User: What surface does this minibinder cover on its target, an ester cyclase from Ktedonobacterales?

The target sequence is MEANQALVKRYYEEVLTKRNLQLIDGLFAPDYVYHYSDVPPGLAPGLAGFKQLVSRLLSGYPNLQFSVGEQTVEGDKVISHFTARSNPPIGPVMTIPADPKQVAGSETIKGTSRDRIVNGKIVESWVHFDMPQPLPQVEELPPEEGNK

The starting binder is SLSPEVRRELRRLLRRARRAYKRGDDAGTVRALHAFLLKLAQSPVGYRKARKLLRRARKEIGYPFFPFHLRRFIRLAQAVINQ

In silico complex, binder last:
Amino acid sequence: MEANQALVKRYYEEVLTKRNLQLIDGLFAPDYVYHYSDVPPGLAPGLAGFKQLVSRLLSGYPNLQFSVGEQTVEGDKVISHFTARSNPPIGPVMTIPADPKQVAGSETIKGTSRDRIVNGKIVESWVHFDMPQPLPQVEELPPEEGNK
Amino acid sequence: SLSPEVRRELRRLLRRARRAYKRGDDAGTVRALHAFLLKLAQSPVGYRKARKLLRRARKEIGYPFFPFHLRRFIRLAQAVINQ
């Protein structure tokens, strides 16, 4: 198993899902740099600010879970495809059932991370979450993808 | 437009979100905002407004750090009620 791929998987599964925040210092370099859109103002620089982001996320979504799917390696970077699941749904996008009889469930959001690893520690990350698709309404149903 | 009864309930839900936010209860704030969106979406007019609100929020507020932006989302939601 590629050690760098396992390192990234441990972040999503152990730190984020199992809430073992004490692991952050072992997985991330002290000079870690993160690239997320919409980073709020007033955070500490570097790894301390990253810990603040993680802590606040987990407090807002007590049932948040991540799973890591396909991973590929590009030089010193690992590209990981992940799924995030929460009830209530993650972020500002909330699903609205097309059928009001549908039982409310958790929402899943897919995303991709690119993580640069040096000497067994994550030194830099770029993370993108895909927006969940709105549920169709009867009058606004999207075109079906072809099943010819 | 939204009915007066629906606007009253939406305002109530938004007040619940604000109170939770002020006490630092992020999970409670998220739950109240989720209830706000579900109530808003119950009619075709409200559904269109909910989609517009979510599109604006997606553009202005990123993932996964929504709890850092709850005040901004509350402000966007208030604007929907005021229309």

Advisor: It covers a largely hydrophobic patch formed by the target helix bearing L53, R56 and L57, the stretch from P88 to P97, and neighbors such as P40 and F129. The binder meets it with helices 2, 3 and 4 and an aromatic-rich loop. Every structure and binding verdict here comes from computation, not experiment.

User: What does P67→F do in binder helix 4?

Advisor: Predicted binding is reduced. Proline nestles against target R56, L57, G60 and Y61, and its backbone hydrogen-bonds to R56. The variant cannot be placed reliably, which suggests that a large aromatic ring is a poor substitute for the compact proline.

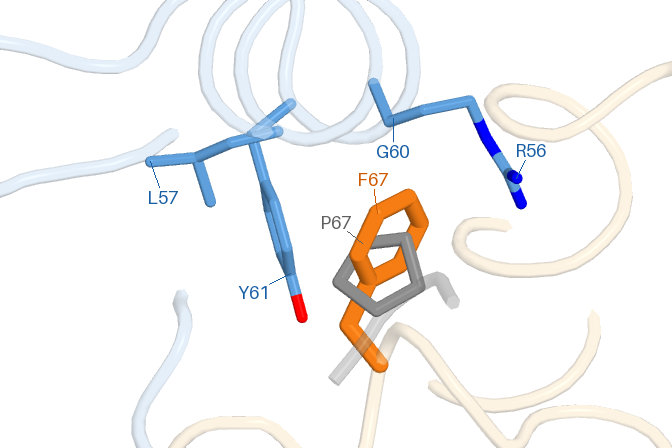
P67→F beside target R56, L57, G60 and Y61, with the old side chain gray, the new one orange and target residues blue. Only one of the repeated predictions is pictured each time, with dashes for its possible hydrogen bonds; the text goes by what most predictions agree on, which may be fewer bonds.

User: What about L54→E in helix 3 with G62→I in the loop?

Advisor: That variant is predicted to bind more weakly, and its placement is uncertain. In the parent sequence, L54 touches target V93, and the G62 backbone hydrogen-bonds to target D38. A charge on a greasy contact could hurt, as could a branched residue replacing flexible glycine.

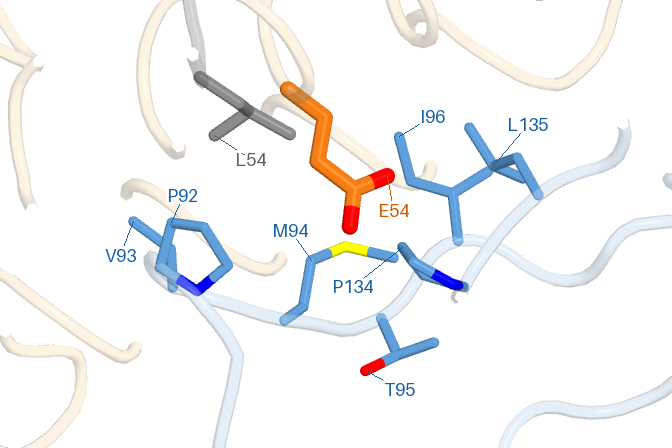
L54→E near target P92, V93, I96 and L135.

User: And V30→Y in helix 2 with Y47→L in helix 3?

Advisor: This is a poorer predicted binder. Binder V30 rests on target Y61, and binder Y47 on target I96. With no dependable model of the variant, crowding at the first site and a lost ring at the second are both possible causes.

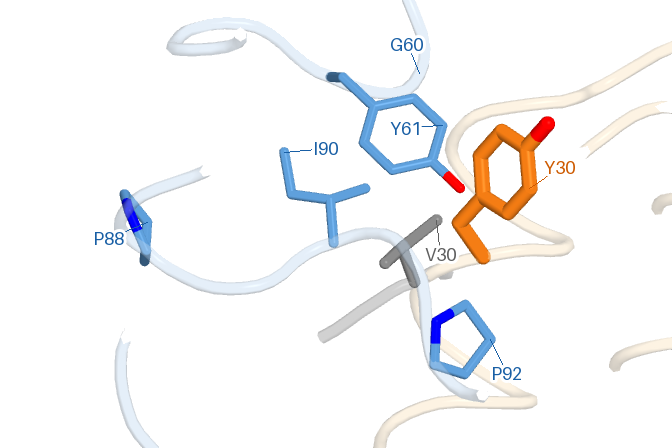
V30→Y near target G60, Y61 and P88.

User: How do D26→Y in helix 2 and P64→L in the loop fare?

Advisor: The modelled interaction gets weaker, with no clear binding arrangement. Binder D26 forms a salt bridge with target R56 and a hydrogen bond to S59, while binder P64 lies against target Y36 and F129. Tyrosine cannot keep the salt bridge, and leucine may loosen the loop.

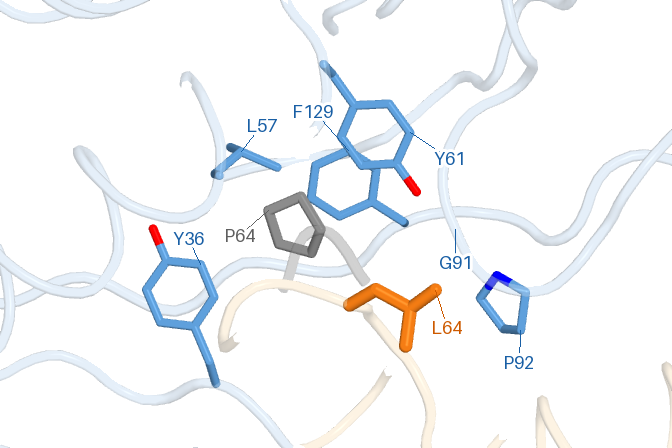
P64→L overlaid on the parent's pose, near target Y36 and F129.

User: What happens with Y47→W plus H69→I in helix 4?

Advisor: Predicted binding is reduced, and the new contacts are uncertain. Tryptophan enlarges the ring that meets target I96. Binder H69 touches target P40 and hydrogen-bonds to the D38 backbone, a bond the isoleucine side chain cannot make. Either mutation could be responsible.

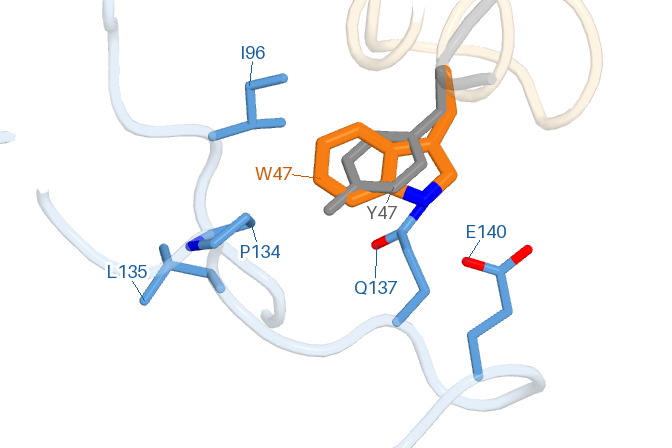
Y47→W overlaid on the parent's pose, near target I96, P134 and L135.

User: And H69→F with F73→Y, both in helix 4?

Advisor: The pair is predicted to bind more weakly and has no trustworthy pose. Phenylalanine also lacks histidine's hydrogen-bonding groups, while tyrosine adds a hydroxyl where binder F73 meets target P92. Both nonpolar replacements hint that H69's polarity is useful, though neither is tested alone.

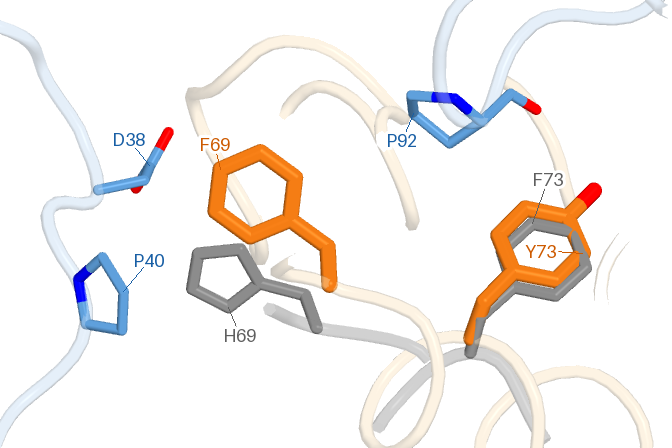
H69→F and F73→Y overlaid on the parent's pose, near target D38, P40 and P92.

User: What about R51→Q in helix 3 and R71→K in helix 4?

Advisor: Predicted binding is improved, and this becomes the parent sequence. Neither arginine holds a steady target contact, nor does the new lysine, but Q51 reaches target L135. Binder L38 and Y47 pick up target V103 and A98, respectively, while binder H34 loses target M94. A neutral side chain may suit the leucine better, although the credit belongs to the pair.

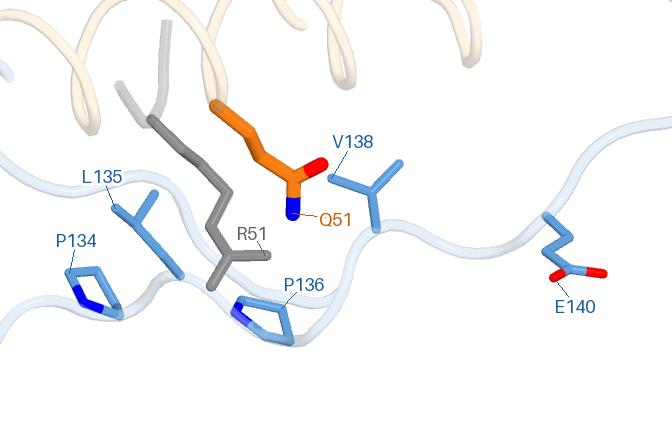
R51→Q near target P134, L135 and P136.

User: What does I61→V do in binder helix 3?

Advisor: It gives a better predicted binder and is carried forward. Isoleucine only grazes target D38, and valine makes no lasting contact. Binder Y47 gains target L135 and binder F66 gains target G91, while binder L38 and L54 lose target V103 and I96. Any benefit seems indirect, perhaps from neighbors settling around a smaller side chain.

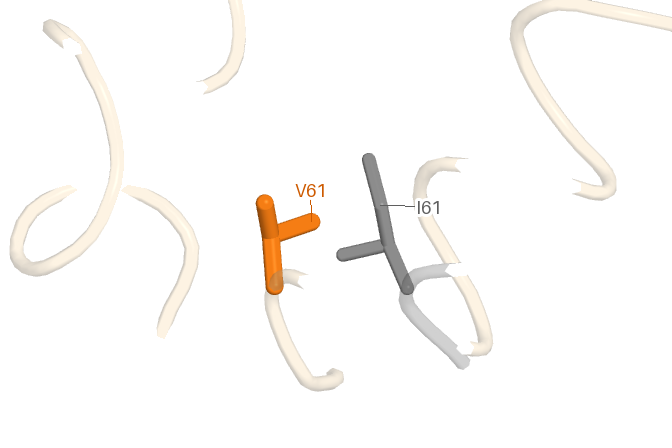
I61→V, with no target residue close enough to draw.

User: And L70→V in helix 4?

Advisor: The modelled interaction gets weaker. Neither side chain engages the target, yet the binder shifts. Its F65 gains target I90, but its Y63 leaves target I90 and G91, and its P64 leaves target F129. Leucine may help support the loop from within the binder.

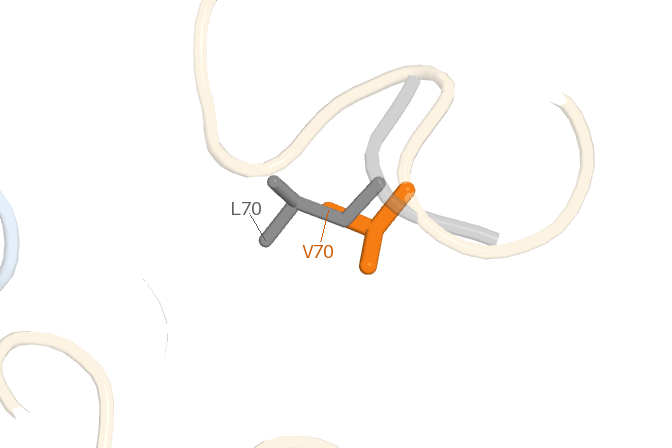
L70→V, with the old binder overlaid on the new pose and no target residue close enough to draw.

User: How about R58→L in helix 3 with F65→Y in the loop?

Advisor: Predicted binding is sharply reduced, and no convincing complex emerges. Binder R58 touches target M131 and hydrogen-bonds to the P132 backbone, which leucine's side chain cannot do. Binder F65 sits among target Y36, P40 and L53, where an added hydroxyl might be poorly tolerated. The two effects cannot be separated.

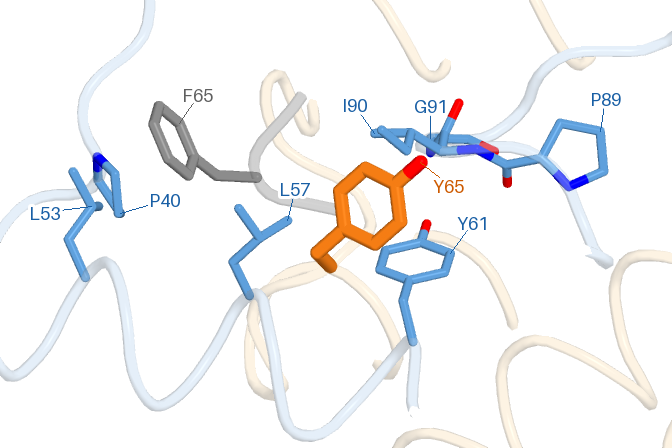
F65→Y overlaid on the parent's pose, near target P40, L53 and L57.

User: What does R48→K do in helix 3?

Advisor: It is predicted to bind more weakly. Lysine reaches target V138, whereas arginine has no steady partner, but the pose moves. Despite some other gains, binder Y63 loses target I90 and G91, and binder P64 loses target F129. The rearrangement may cost more than the new contacts supply.

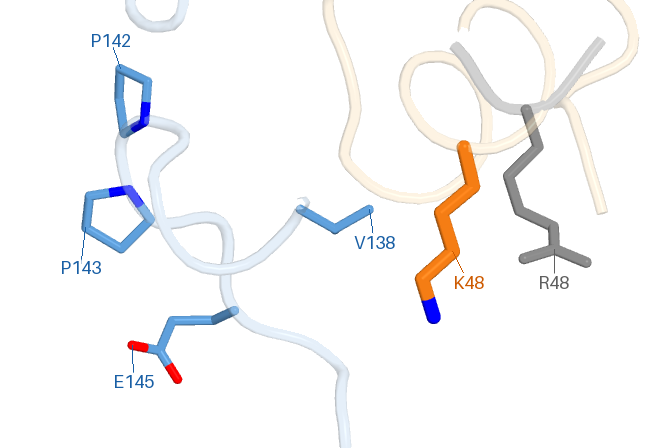
R48→K near target V138, P142, P143 and E145.

User: And V45→A, also in helix 3?

Advisor: It is a poorer predicted binder. Neither residue holds a target contact. Binder L54 regains target I96, but binder Q51, Y63 and F65 lose target L135, I90 and P40, respectively. The contacts do not show why this mutation has such distant effects.

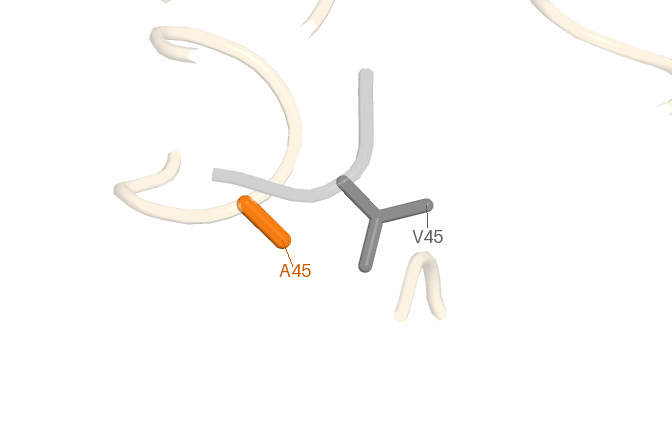
V45→A, with no target residue close enough to draw.

User: What about R58→N with Y63→K in the loop?

Advisor: The modelled interaction gets much weaker, leaving the binder's position unresolved. Besides giving up the arginine at target M131 and P132, the variant removes a ring lying against target I90, G91, V93, I109, F129 and M131. Charged lysine seems ill suited to that nonpolar setting, though it is not tested alone.

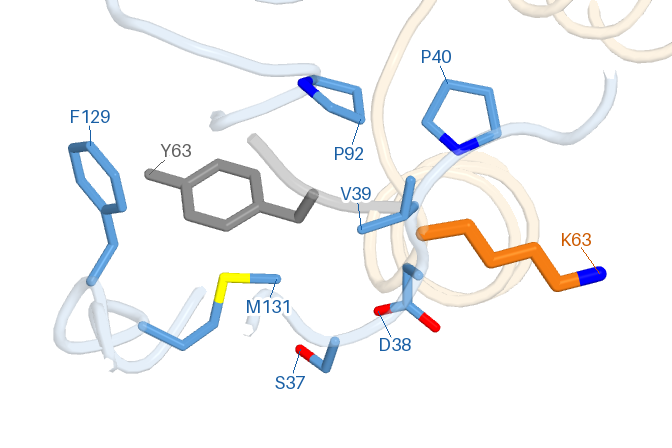
Y63→K overlaid on the parent's pose, near target D38, P92, F129 and M131.

User: How does F66→L in the loop fare?

Advisor: It is predicted to bind far more weakly. Phenylalanine lies against target G91 and P92, whereas leucine only brushes target Y61. Binder R58 and Y63 also lose target M131 and I90, with some gains elsewhere. As a lone mutation, it suggests that this site needs a broad, flat ring, beyond simple hydrophobicity.

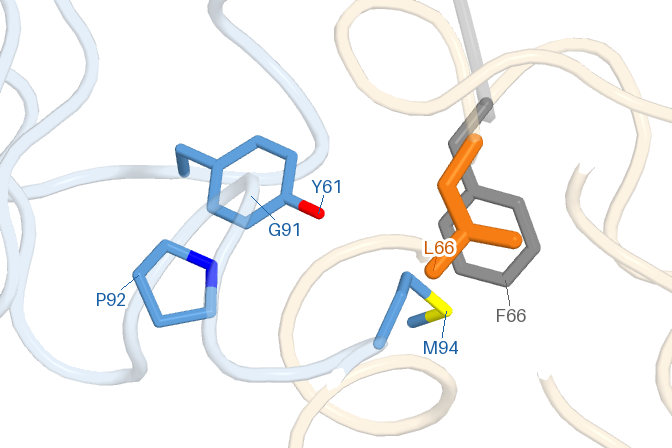
F66→L near target Y61, G91 and P92.

User: And F68→H in helix 4?

Advisor: Predicted binding is reduced. Phenylalanine fits among target P40, L43, L53 and R56. In a shifted pose, histidine keeps P40, touches target V39 and hydrogen-bonds to the D38 backbone, but leaves both leucines and R56. The polar bond apparently does not repay the lost hydrophobic contact.

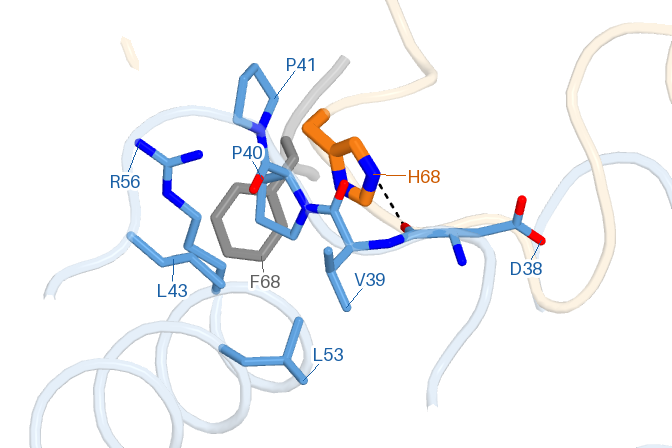
F68→H near target D38, P40, L43, L53 and R56.

User: What does R48→P do?

Advisor: The result is a poorer predicted binder. Neither residue contacts the target steadily. Binder Y47 trades target L135 for a hydrogen bond to the P97 backbone, and binder L54 gains target I96, but binder R58 and F73 lose target M131 and P92. Since lysine also lowers predicted binding, helix disruption by proline cannot be the whole explanation at this position.

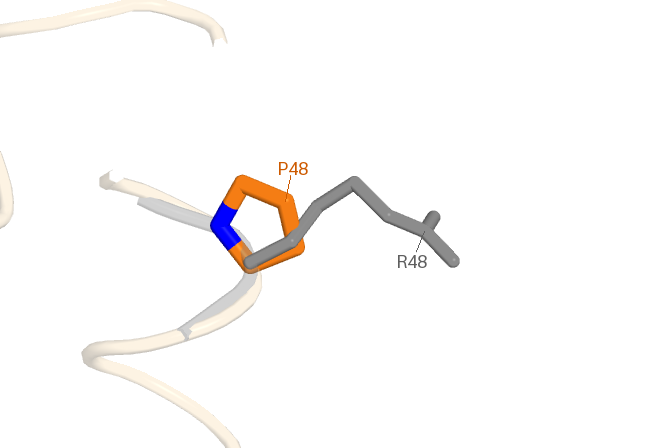
R48→P, with the old binder overlaid on the new pose and no target residue close enough to draw.

User: What about V45→A together with R58→T?

Advisor: This variant is predicted to bind more tightly and becomes the parent sequence. Neither new residue has a steady target contact, so the arginine's links to target M131 and P132 disappear. The binder shifts, its H34 gaining target T95 and its L54 gaining target I96, while its Y47 and Y63 shed contacts. Since V45→A alone reduces predicted binding, threonine appears helpful alongside it, perhaps by permitting the new pose. Losing R58 therefore need not explain the earlier leucine and asparagine variants.

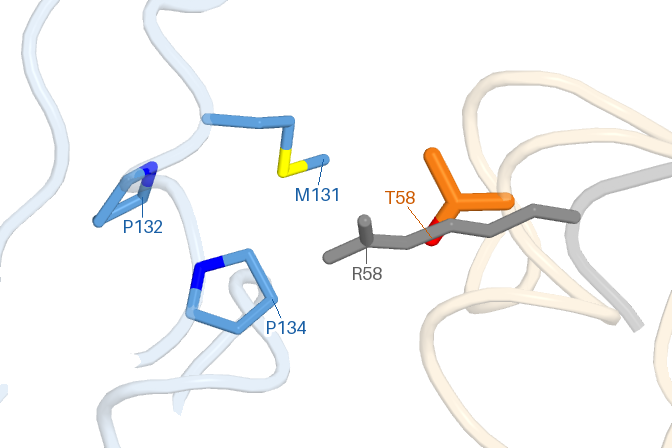
R58→T near target M131, P132 and P134.

User: And D26→P with R31→Y in helix 2?

Advisor: Predicted binding is greatly reduced, with no reliable placement. Proline removes the aspartate's salt bridge to target R56 and its hydrogen bond to S59, while tyrosine replaces an arginine resting on target P88. Both D26 replacements point toward the value of that polar anchor, but each has a companion mutation.

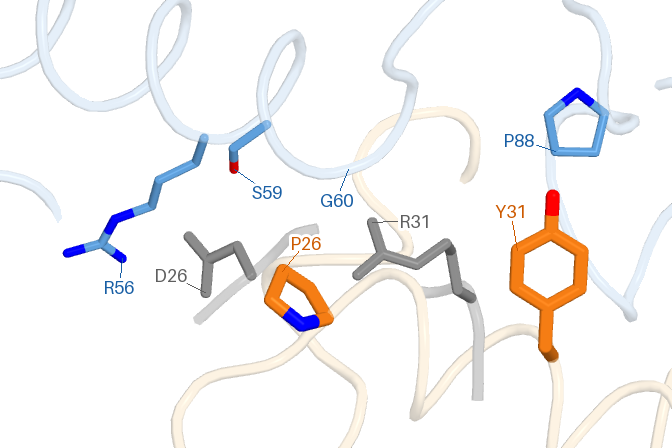
D26→P and R31→Y near target R56, S59, G60 and P88.

User: Which design comes out best overall?

Advisor: The one carrying V45→A, R51→Q, R58→T, I61→V and R71→K. It is predicted to bind far more tightly than the start, with a confidently modelled interface.

Its sequence is SLSPEVRRELRRLLRRARRAYKRGDDAGTVRALHAFLLKLAQSPAGYRKAQKLLRRATKEVGYPFFPFHLKRFIRLAQAVINQ

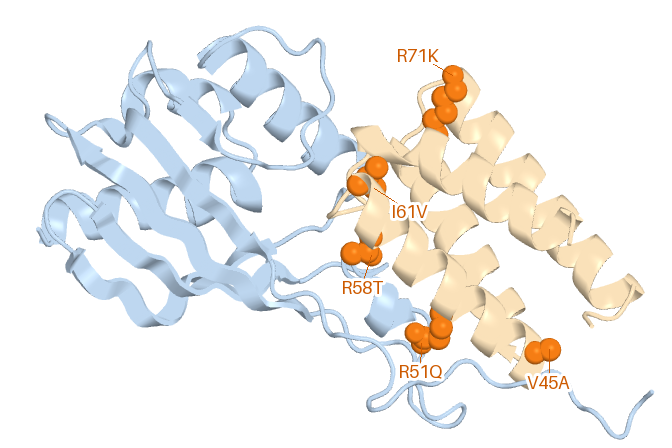
The whole final complex, with the target pale blue, the binder pale orange and side chains that differ from the start as orange spheres.

User: So what does this target want from a binder?

Advisor: The predictions favor a ring-rich hydrophobic center. In the final model, binder F66 meets target L57 and F129, binder P67 meets target R56, L57 and Y61, and binder F68 sits among target P40, L43, L53 and R56. Lone mutations support phenylalanine at 66 and 68 and proline at 67. Binder Y63, against target M131, and F65, along target I90 to P92, also look worth keeping, on evidence from paired mutations.

Around that center, the models favor an acidic binder D26 for target R56 and S59, probably histidine at binder 69 beside target P40, and nonpolar surface from binder Y47 and L54 against target I96.

The predictions discourage shrinking the central rings, making them polar or enlarging P67, and they favor keeping binder R48 and L70. Every retained mutation lies at a position without a steady target contact in the final model, so the predicted gains seem to come from adjusting the surroundings while preserving the central side chains.